# A two-helix minibinder against a plant ubiquitin-fold protein

A tyrosine sits beside an aspartate in a short loop between two strands of the target, the membrane-anchored ubiquitin-fold protein from Pentapetalae. Nearby strands and loops carry a mixture of charged, polar and hydrophobic side chains.

Target sequence: MSEADLVDIKFRLYDGSDIGPFRYSATSTVDMLKQRIVSDWPKGKTVVPKAVNEVKLISSGKILENDKTVGQCKVPFGEVAGGIIIMHVVVQPSLAKTKTEKKIDDSPRKTVCSCSIL

Starting binder sequence: SELEEYMETIRLLRMVLRMVRAMIRMREAAAGPGDVEINRQIRDLRMYARELRDMIRENEAMAQ

Predicted starting complex, target first:
């Protein structure tokens, strides 16, 4: 296995603690990174992601897109001594979006005047 | 669009910054003089808050 394409990534949590480092190929996707984060989430944290879609990764002030690879995200930060990349983890709980399908939420609700049914 | 992405990033970063600031305040209230470990945690959290502010500032500039 060639080591030339492997990177070590450490994930920094909202409380300043870290997960990892973990070793990834440059072809690994951001989605794969998020899966590891959810799987290895430390116990006892107040905020816990329930699924990968609740996790955002931030590197160099940019939110990383799920379908990009580590190589495509590139570490543009000059030279990283030690070879460990730090990514910031943000957990954004999914609000239950009330529409899982296309919907027409534009019904005019002019029936506010309660029907006088007394 | 790219503007919406920058604005969403700013909102998320500000949310995290508020949580970090709250954690700093809680630890400051618990720290006594000479509590080396707690003061170290506060220092680390303050550095993180600074990083978050810098990232917010960068995204605000890009959103112009």
């Amino acid at each position: 296995m060639s080591e030339a394409d492997l990177v070590d990534i450490k994930f920094r949590l909202y409380d300043g603690s870290d997960i990892g480092p973990f070793r990834y190929s440059a072809t690994s996707t951001v989605d794969m990174l998020k899966q590891r984060i959810v799987s290895d989430w430390p116990k006892g944290k107040t905020v816990v992601p329930k699924a990968v879609n609740e996790v955002k990764l931030i590197s160099s002030g940019k939110i990383l897109e799920n379908d990009k690879t580590v190589g495509q995200c590139k570490v543009p930060f000059g030279e990283v001594a030690g070879g460990i990349i730090i990514m910031h983890v943000v957990v954004q709980p999914s609000l239950a979006k009330t529409k899982t399908e296309k919907k027409i939420d534009d019904s005019p609700r002019k029936t506010v005047c309660s029907c006088s049914i007394l | 669009s790219e503007l919406e992405e920058y604005m969403e990033t700013i909102r998320l970063l500000r949310m995290v910054l508020r949580m970090v600031r709250a954690m700093i305040r809680m630890r400051e209230a618990a720290a006594g003089p000479g509590d080396v470990e707690i003061n170290r945690q506060i220092r680390d959290l303050r550095m993180y808050a600074r990083e978050l502010r810098d990232m917010i500032r960068e995204n605000e500039a890009m959103a112009q």

All structures and binding effects here come from computation rather than measurement, so they may be mistaken. Each variant of the 64-residue binder is compared with the parent sequence, meaning the best design up to that point. Target residues are labelled as such, and all others belong to the binder.

## Positions along the two helices

Q: The starting binder has no reliably modelled position on the target, so its contacts are unknown. What does Y6Q/E58K, one change in each helix, do?

A: Predicted binding is essentially unchanged, and the parent sequence stays. The variant also lacks a dependable placement, leaving no contacts to interpret.

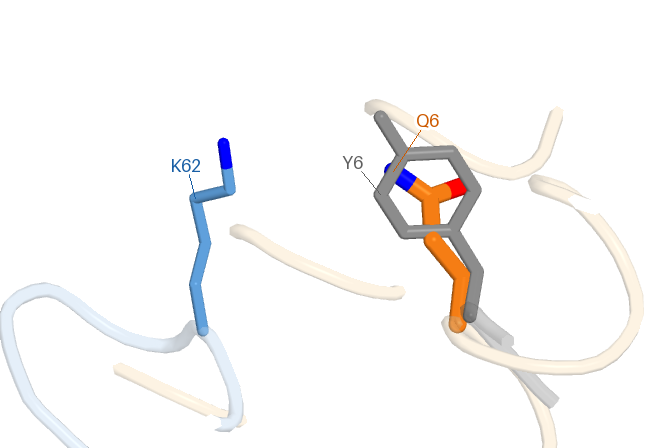
Y6Q is shown with target K62, with the old side chain gray, the new one orange and target residues blue. Here and below, any dashes link polar atoms that lie close in one sampled model; the text goes by what most predictions agree on, which may be fewer bonds.

Q: M23 in helix 1 and Y48 in helix 2 likewise have no known partners. How does M23L/Y48A fare?

A: The pair is expected to reduce affinity and is dropped. The binder's placement remains uncertain, so contacts cannot explain the loss.

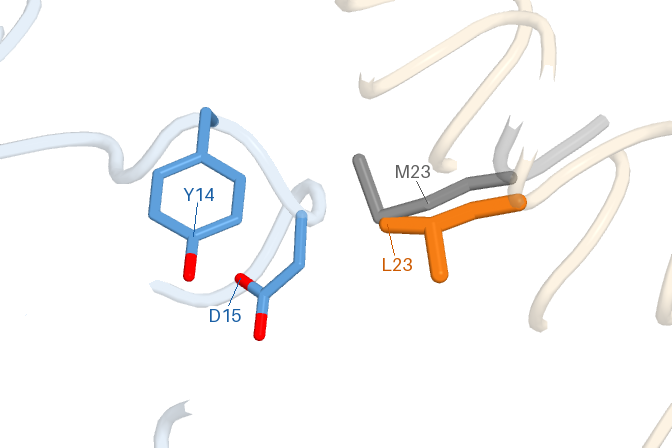
M23L is shown with target Y14 and D15.

Q: What if the same positions become lysine and valine, in M23K/Y48V?

A: Predicted binding is improved, and this variant becomes the parent sequence. The binder now has a defined placement, with K23 against target Y14 and V48 against target R12. Lysine can lay its carbon chain along an aromatic ring while its charge stays solvated, which may help, although neither change is tested alone.

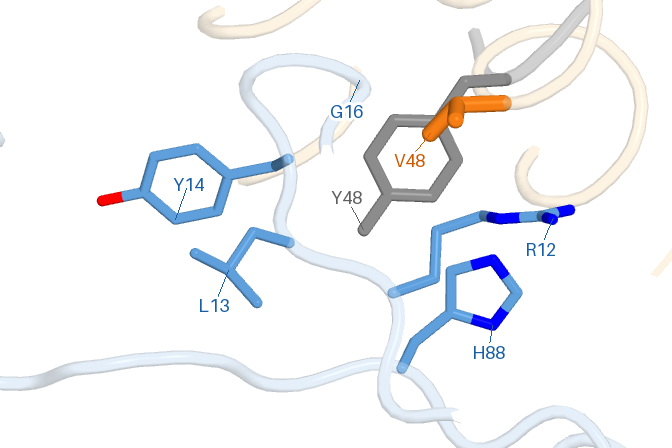
Y48V is shown with target R12, L13, Y14, G16 and H88.

Q: Y6 now hydrogen-bonds to target K62, and N59 in helix 2 to the backbone of target G61. What follows from Y6Q/N59D?

A: Predicted binding is greatly reduced, and both changes are discarded. The binder can no longer be placed reliably. The two hydrogen bonds may help position it on this loop, and aspartate lacks asparagine's side-chain donor.

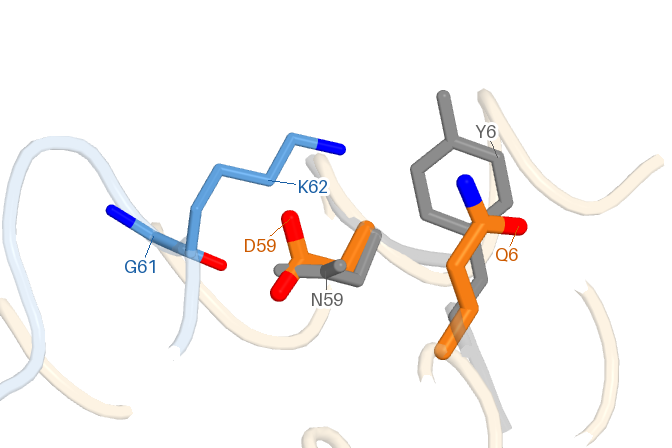
Y6Q/N59D is shown with target G61 and K62.

Q: K23 rests on target Y14, while E58 only grazes target S60. What does K23M/E58D do?

A: It is expected to reduce affinity, so the parent sequence stands. M23 still meets target Y14, and the shorter D58 has no lasting contact. Packing alone may not be all that lysine offers, but either change could be responsible.

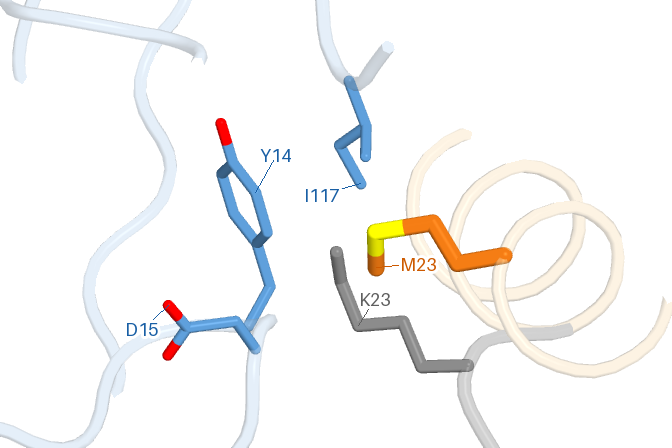
K23M is shown with target Y14, D15 and I117.

## The tyrosine loop and neighboring strands

Q: M19 in helix 1 brushes target Y14, and D44 in helix 2 brushes target G16. What is the effect of M19Q/D44R?

A: The pair is expected to enhance affinity and is carried forward. Q19 has no persistent partner, but R44 lies against target G16, hydrogen-bonds to its backbone and forms a salt bridge with target D18. These gains plausibly outweigh repulsion from nearby target R12, though the arginine's share is not isolated.

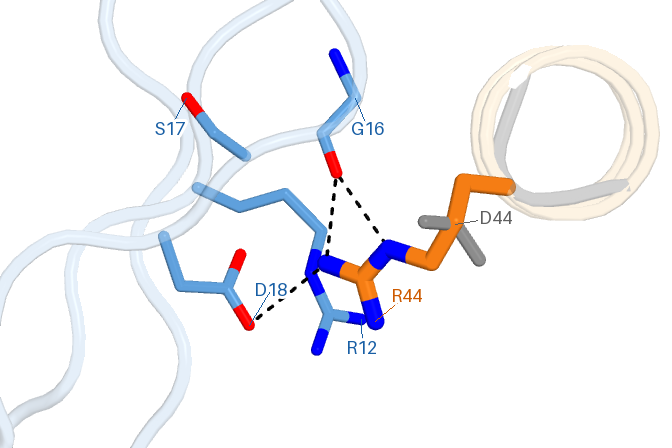
D44R is shown with target R12, G16, S17 and D18.

Q: M55 in helix 2 sits against target G61 and H88. How does M55V fare?

A: Predicted binding is sharply reduced, and methionine stays. The binder shifts, bringing V55 against target I58, G61, K62 and I63. New contacts form, including a salt bridge from E58 to target K62, but L12 leaves target I63, L13 leaves target I58, and E51 loses its salt bridge to target R12. Methionine's longer, flexible chain probably supports a better overall fit.

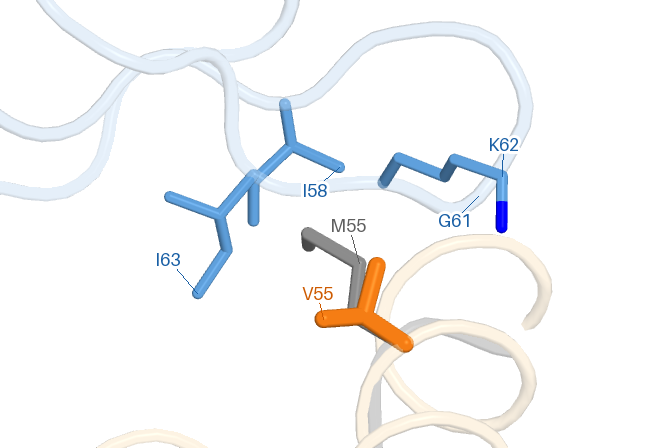
M55V is shown with target I58, G61, K62 and I63.

Q: V20 in helix 1 contacts target Y14, and V48 contacts target R12. What happens when one shrinks and the other grows, in V20A/V48Y?

A: Predicted binding is greatly reduced, and the variant is set aside. Y48 reaches target R12, Y14, G16 and H88, but A20 loses hold of the target. V16 also leaves target Y14, M47 leaves target R12, and E51 loses its hydrogen bond to target H88. In these surroundings, the ring's gains apparently fail to cover the losses.

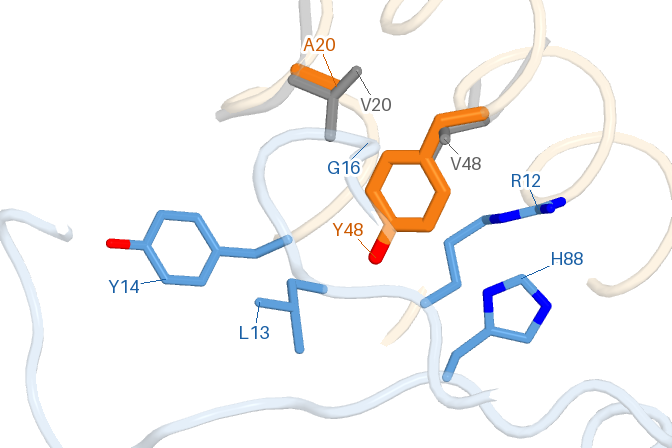
V20A/V48Y is shown with target R12, L13, Y14, G16 and H88.

Q: In the current parent sequence, K23 only skims target Y14 and D15. What does K23T do?

A: This single change is expected to reduce affinity substantially, so lysine stays. T23 makes no lasting contact. Such light contacts hardly explain so large a loss, though lysine's reach, its charge near target D15 and its greater helix propensity could all contribute.

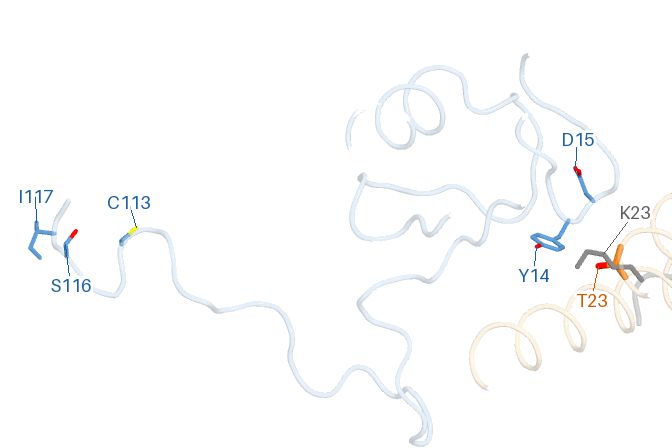
K23T is shown with target Y14, D15, C113, S116 and I117.

Q: In helix 2, L45 lies against target D15. E51 forms a salt bridge with target R12 and both touches and hydrogen-bonds to target H88. What comes of L45H/E51S?

A: Predicted binding is strongly reduced, and neither change is kept. The binder's placement becomes uncertain. Serine has neither the charge nor the length of glutamate, which is a likely cost, and histidine may also fit poorly.

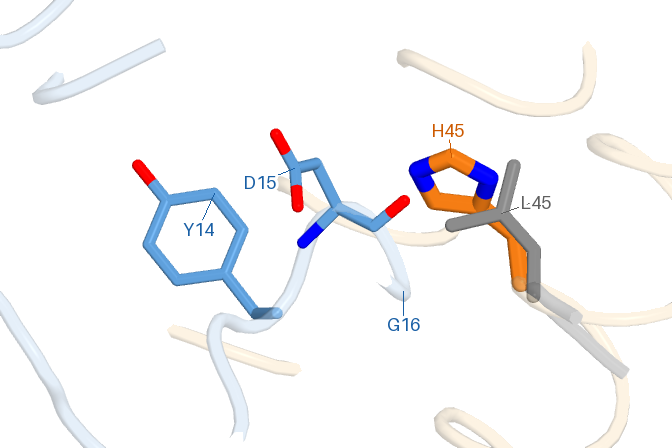
L45H is shown with target Y14, D15 and G16.

Q: V16 in helix 1 touches target Y14 and V90, V20 touches target Y14, and L45 touches target D15. How does V16T/V20A/L45T fare?

A: Predicted binding is improved, and all three enter the parent sequence. T16 keeps both of valine's partners, A20 just grazes target Y14, and T45 retains its packing while adding a hydrogen bond to the backbone of target D15. R27 bonds to that backbone too, Q19 reaches target Y14 and L12 reaches target Q92, although M47 leaves target R12. Smaller, more polar side chains may together let the loop settle against the helices.

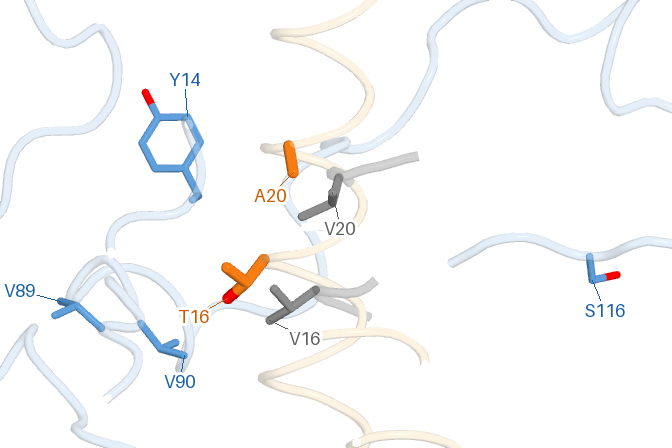
V16T/V20A is shown with target Y14, V89, V90 and S116.

Q: T16 meets target Y14 and V90, and K23 now lies against target Y14 and D15. What do two aromatic rings, T16Y/K23Y, do?

A: They are expected to reduce affinity greatly and are dropped. Y23 keeps lysine's partners. Y16 contacts target L13, Y14, H88 and V90, and hydrogen-bonds to target H88 and the backbone of target R12 and L13. However, R27 loses its bond to target D15, V48 its contact with target Y14, and E51 its salt bridge to target R12. The added bulk may displace useful interactions, and lysine's charge is gone too.

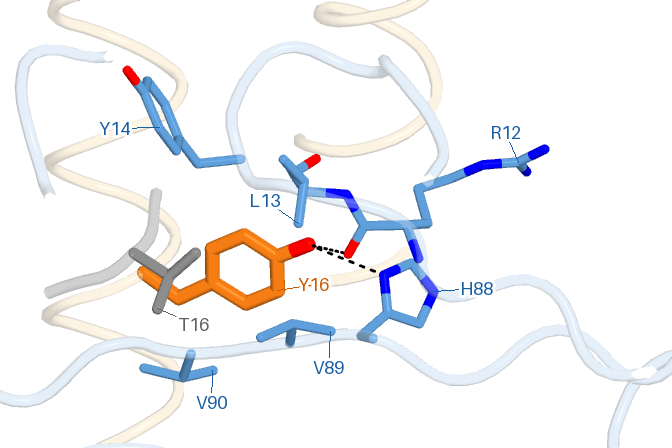
T16Y is shown with target R12, L13, Y14, H88, V89 and V90.

## The rim and center of the interface

Q: In helix 1, E8 lightly touches target I63 and Q92, and M15 rests on target Q92. What is the effect of E8D/M15A?

A: Predicted binding is reduced, and the parent sequence is retained. Neither shorter side chain keeps a stable contact, and T16 leaves target Y14. Side-chain reach seems useful along this rim.

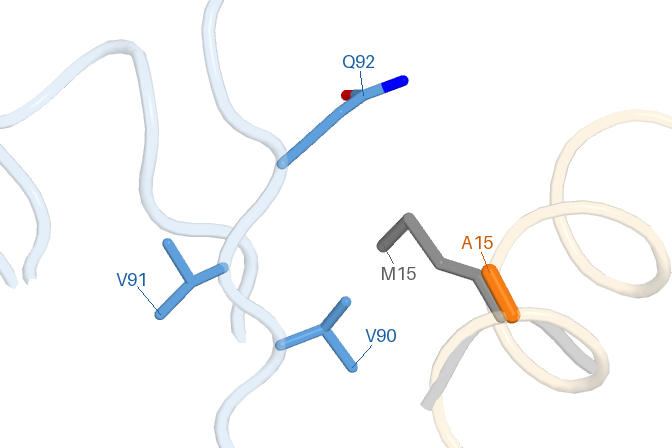
M15A is shown with target V90, V91 and Q92.

Q: E8 still grazes target I63 and Q92, while R44 touches and hydrogen-bonds to target G16 and pairs with target D18. How does E8Q/R44I fare?

A: Predicted binding is greatly reduced, so both changes are left behind. Q8 brushes target Q92, and I44 keeps only the packing against target G16. Losing arginine's polar interactions is the likelier cause, although the two changes are not separated.

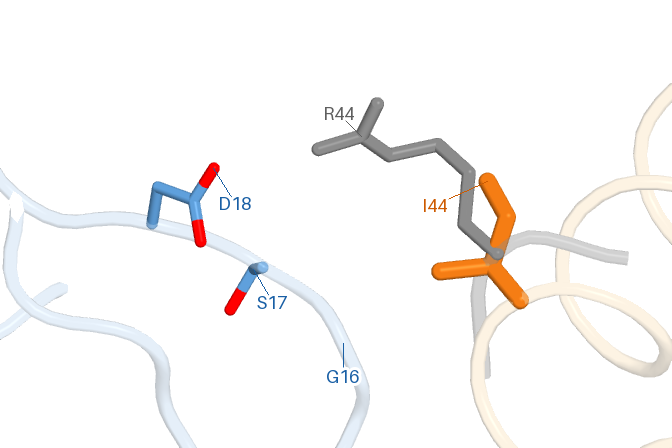
R44I is shown with target G16, S17 and D18.

Q: V48 currently sits against target R12 and Y14. What does V48Y do on its own?

A: It is expected to enhance affinity and joins the parent sequence. Y48 spreads across target R12, Y14, G16 and H88 and hydrogen-bonds to that histidine, which probably accounts for much of the gain. E8 settles on target I63, and Q19 bonds to the backbone of target V91. In exchange, L12 leaves target Q92, K23 leaves target D15, and R27 loses its backbone bond there and approaches the like-charged target K45.

This variant differs from the earlier V20A/V48Y variant only in having T16 and T45, so the ring's value appears to depend on one or both threonines.

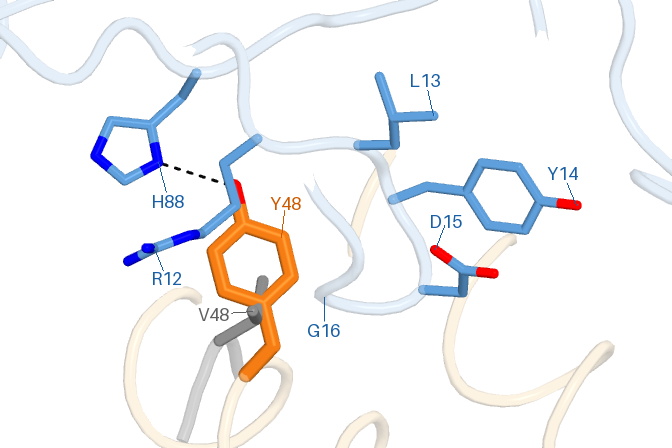
V48Y is shown with target R12, L13, Y14, D15, G16 and H88.

Q: In helix 1, R11 skims target Q92, and L12 nestles against target K56, I63 and V90. What follows from R11D/L12Q?

A: Predicted binding is reduced, and the variant is dropped. D11 has no steady partner. Q12 keeps target K56 and V90 and hydrogen-bonds to target Q92, but loses target I63. This largely nonpolar patch probably prefers leucine, though the charge reversal may also matter.

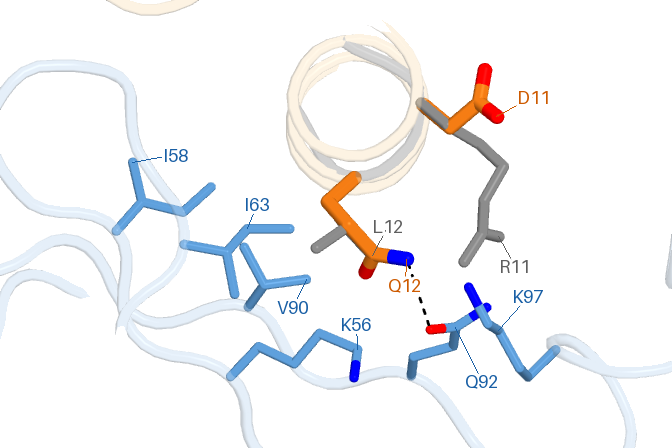
R11D/L12Q is shown with target K56, I58, I63, V90, Q92 and K97.

Q: T16 contacts target Y14, and T45 touches target D15 and bonds to its backbone. What does T16I/T45H do?

A: The pair is expected to reduce affinity sharply, so both threonines stay. No dependable placement remains. Both variants containing H45 end this way, suggesting that its ring suits the loop poorly, but each includes a second change.

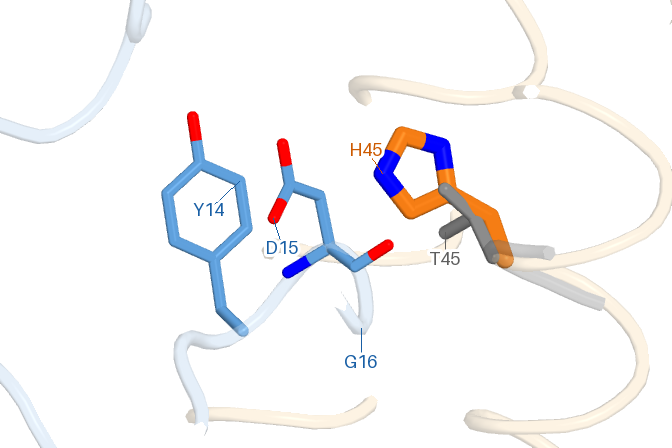
T45H is shown with target Y14, D15 and G16.

Q: Q19 touches target Y14 and V47 and bonds to the backbone of target V91. R44 now lies on target G16 and S17, near target K45. What happens with Q19M/R44D?

A: Predicted binding is greatly reduced, and the parent sequence holds. M19 keeps the packing but cannot make the hydrogen bond, while D44 merely brushes target D15, another acid. Either loss could matter, consistent with the earlier gain from the opposite changes.

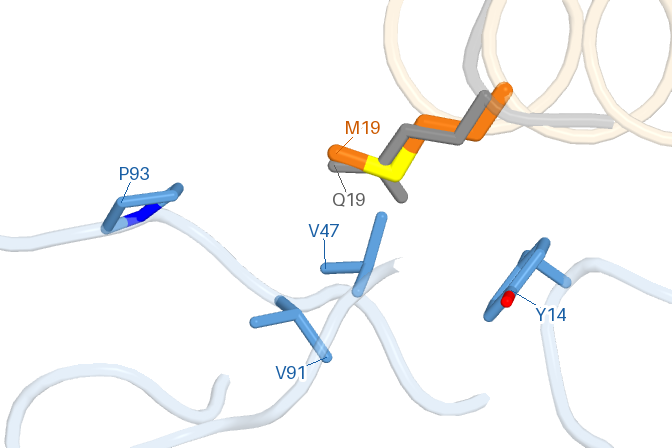
Q19M is shown with target Y14, V47, V91 and P93.

Q: Early in helix 1, E5 grazes target I63 and T9 rests against it. How does E5N/T9I fare?

A: Predicted binding is about unchanged, and the parent sequence is kept. N5 has no lasting contact, and I9 meets target I63 as threonine does. The more hydrophobic side chain finds no new partner, which may explain the flat result.

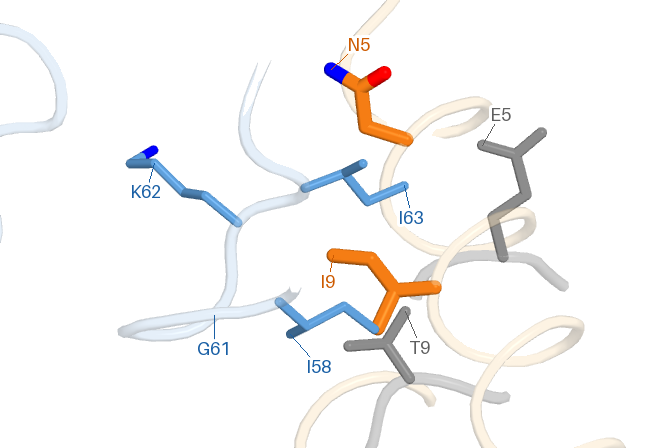
E5N/T9I is shown with target I58, G61, K62 and I63.

## The whole interface

The best design carries V16T/M19Q/V20A/M23K/D44R/L45T, with position 48 back at its original tyrosine. Its predicted binding is greatly improved over the start, and its interface is modelled with confidence.

Final binder sequence: SELEEYMETIRLLRMTLRQARAKIRMREAAAGPGDVEINRQIRRTRMYARELRDMIRENEAMAQ

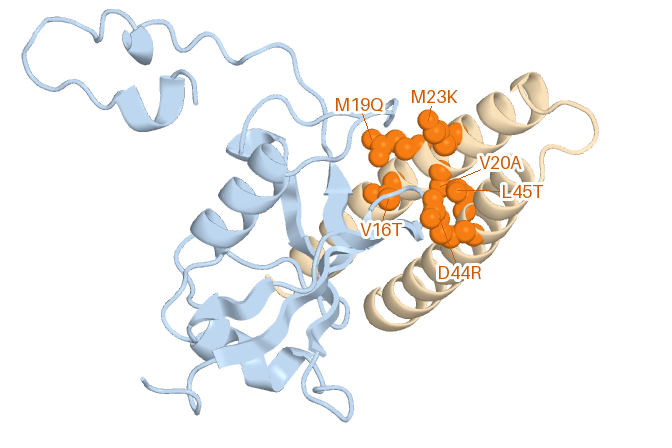
The final complex is shown with the target pale blue, the binder pale orange and side chains that differ from the start as orange spheres.

The predictions favor a binder that surrounds target Y14 and hydrogen-bonds to nearby backbone. Helix 1 does this with a compact T16 and two long polar side chains: Q19 bonds to the backbone of target V91, and K23 to that of target G44. Helix 2 places a small hydrogen-bonding T45 at target D15 and a long, positive R44 along target G16 and S17. An aromatic Y48 spans target R12, Y14 and H88, and is favored in the company of the two threonines.

Beside this center, the models favor hydrophobic side chains with enough reach: L12 on target I63 and V90, L13 on target I58, M15 on target Q92 and M55 on target H88. Y6, E51 and N59 seem worth retaining, though they are changed only in pairs.

The clearest predicted penalties come from threonine at 23 and valine at 55, each tested alone. Paired changes also argue against tyrosine or isoleucine at 16, histidine at 45, aspartate or isoleucine at 44, and glutamine at 12. On this target, the predictions favor added contacts when the rest of the interface can accommodate them.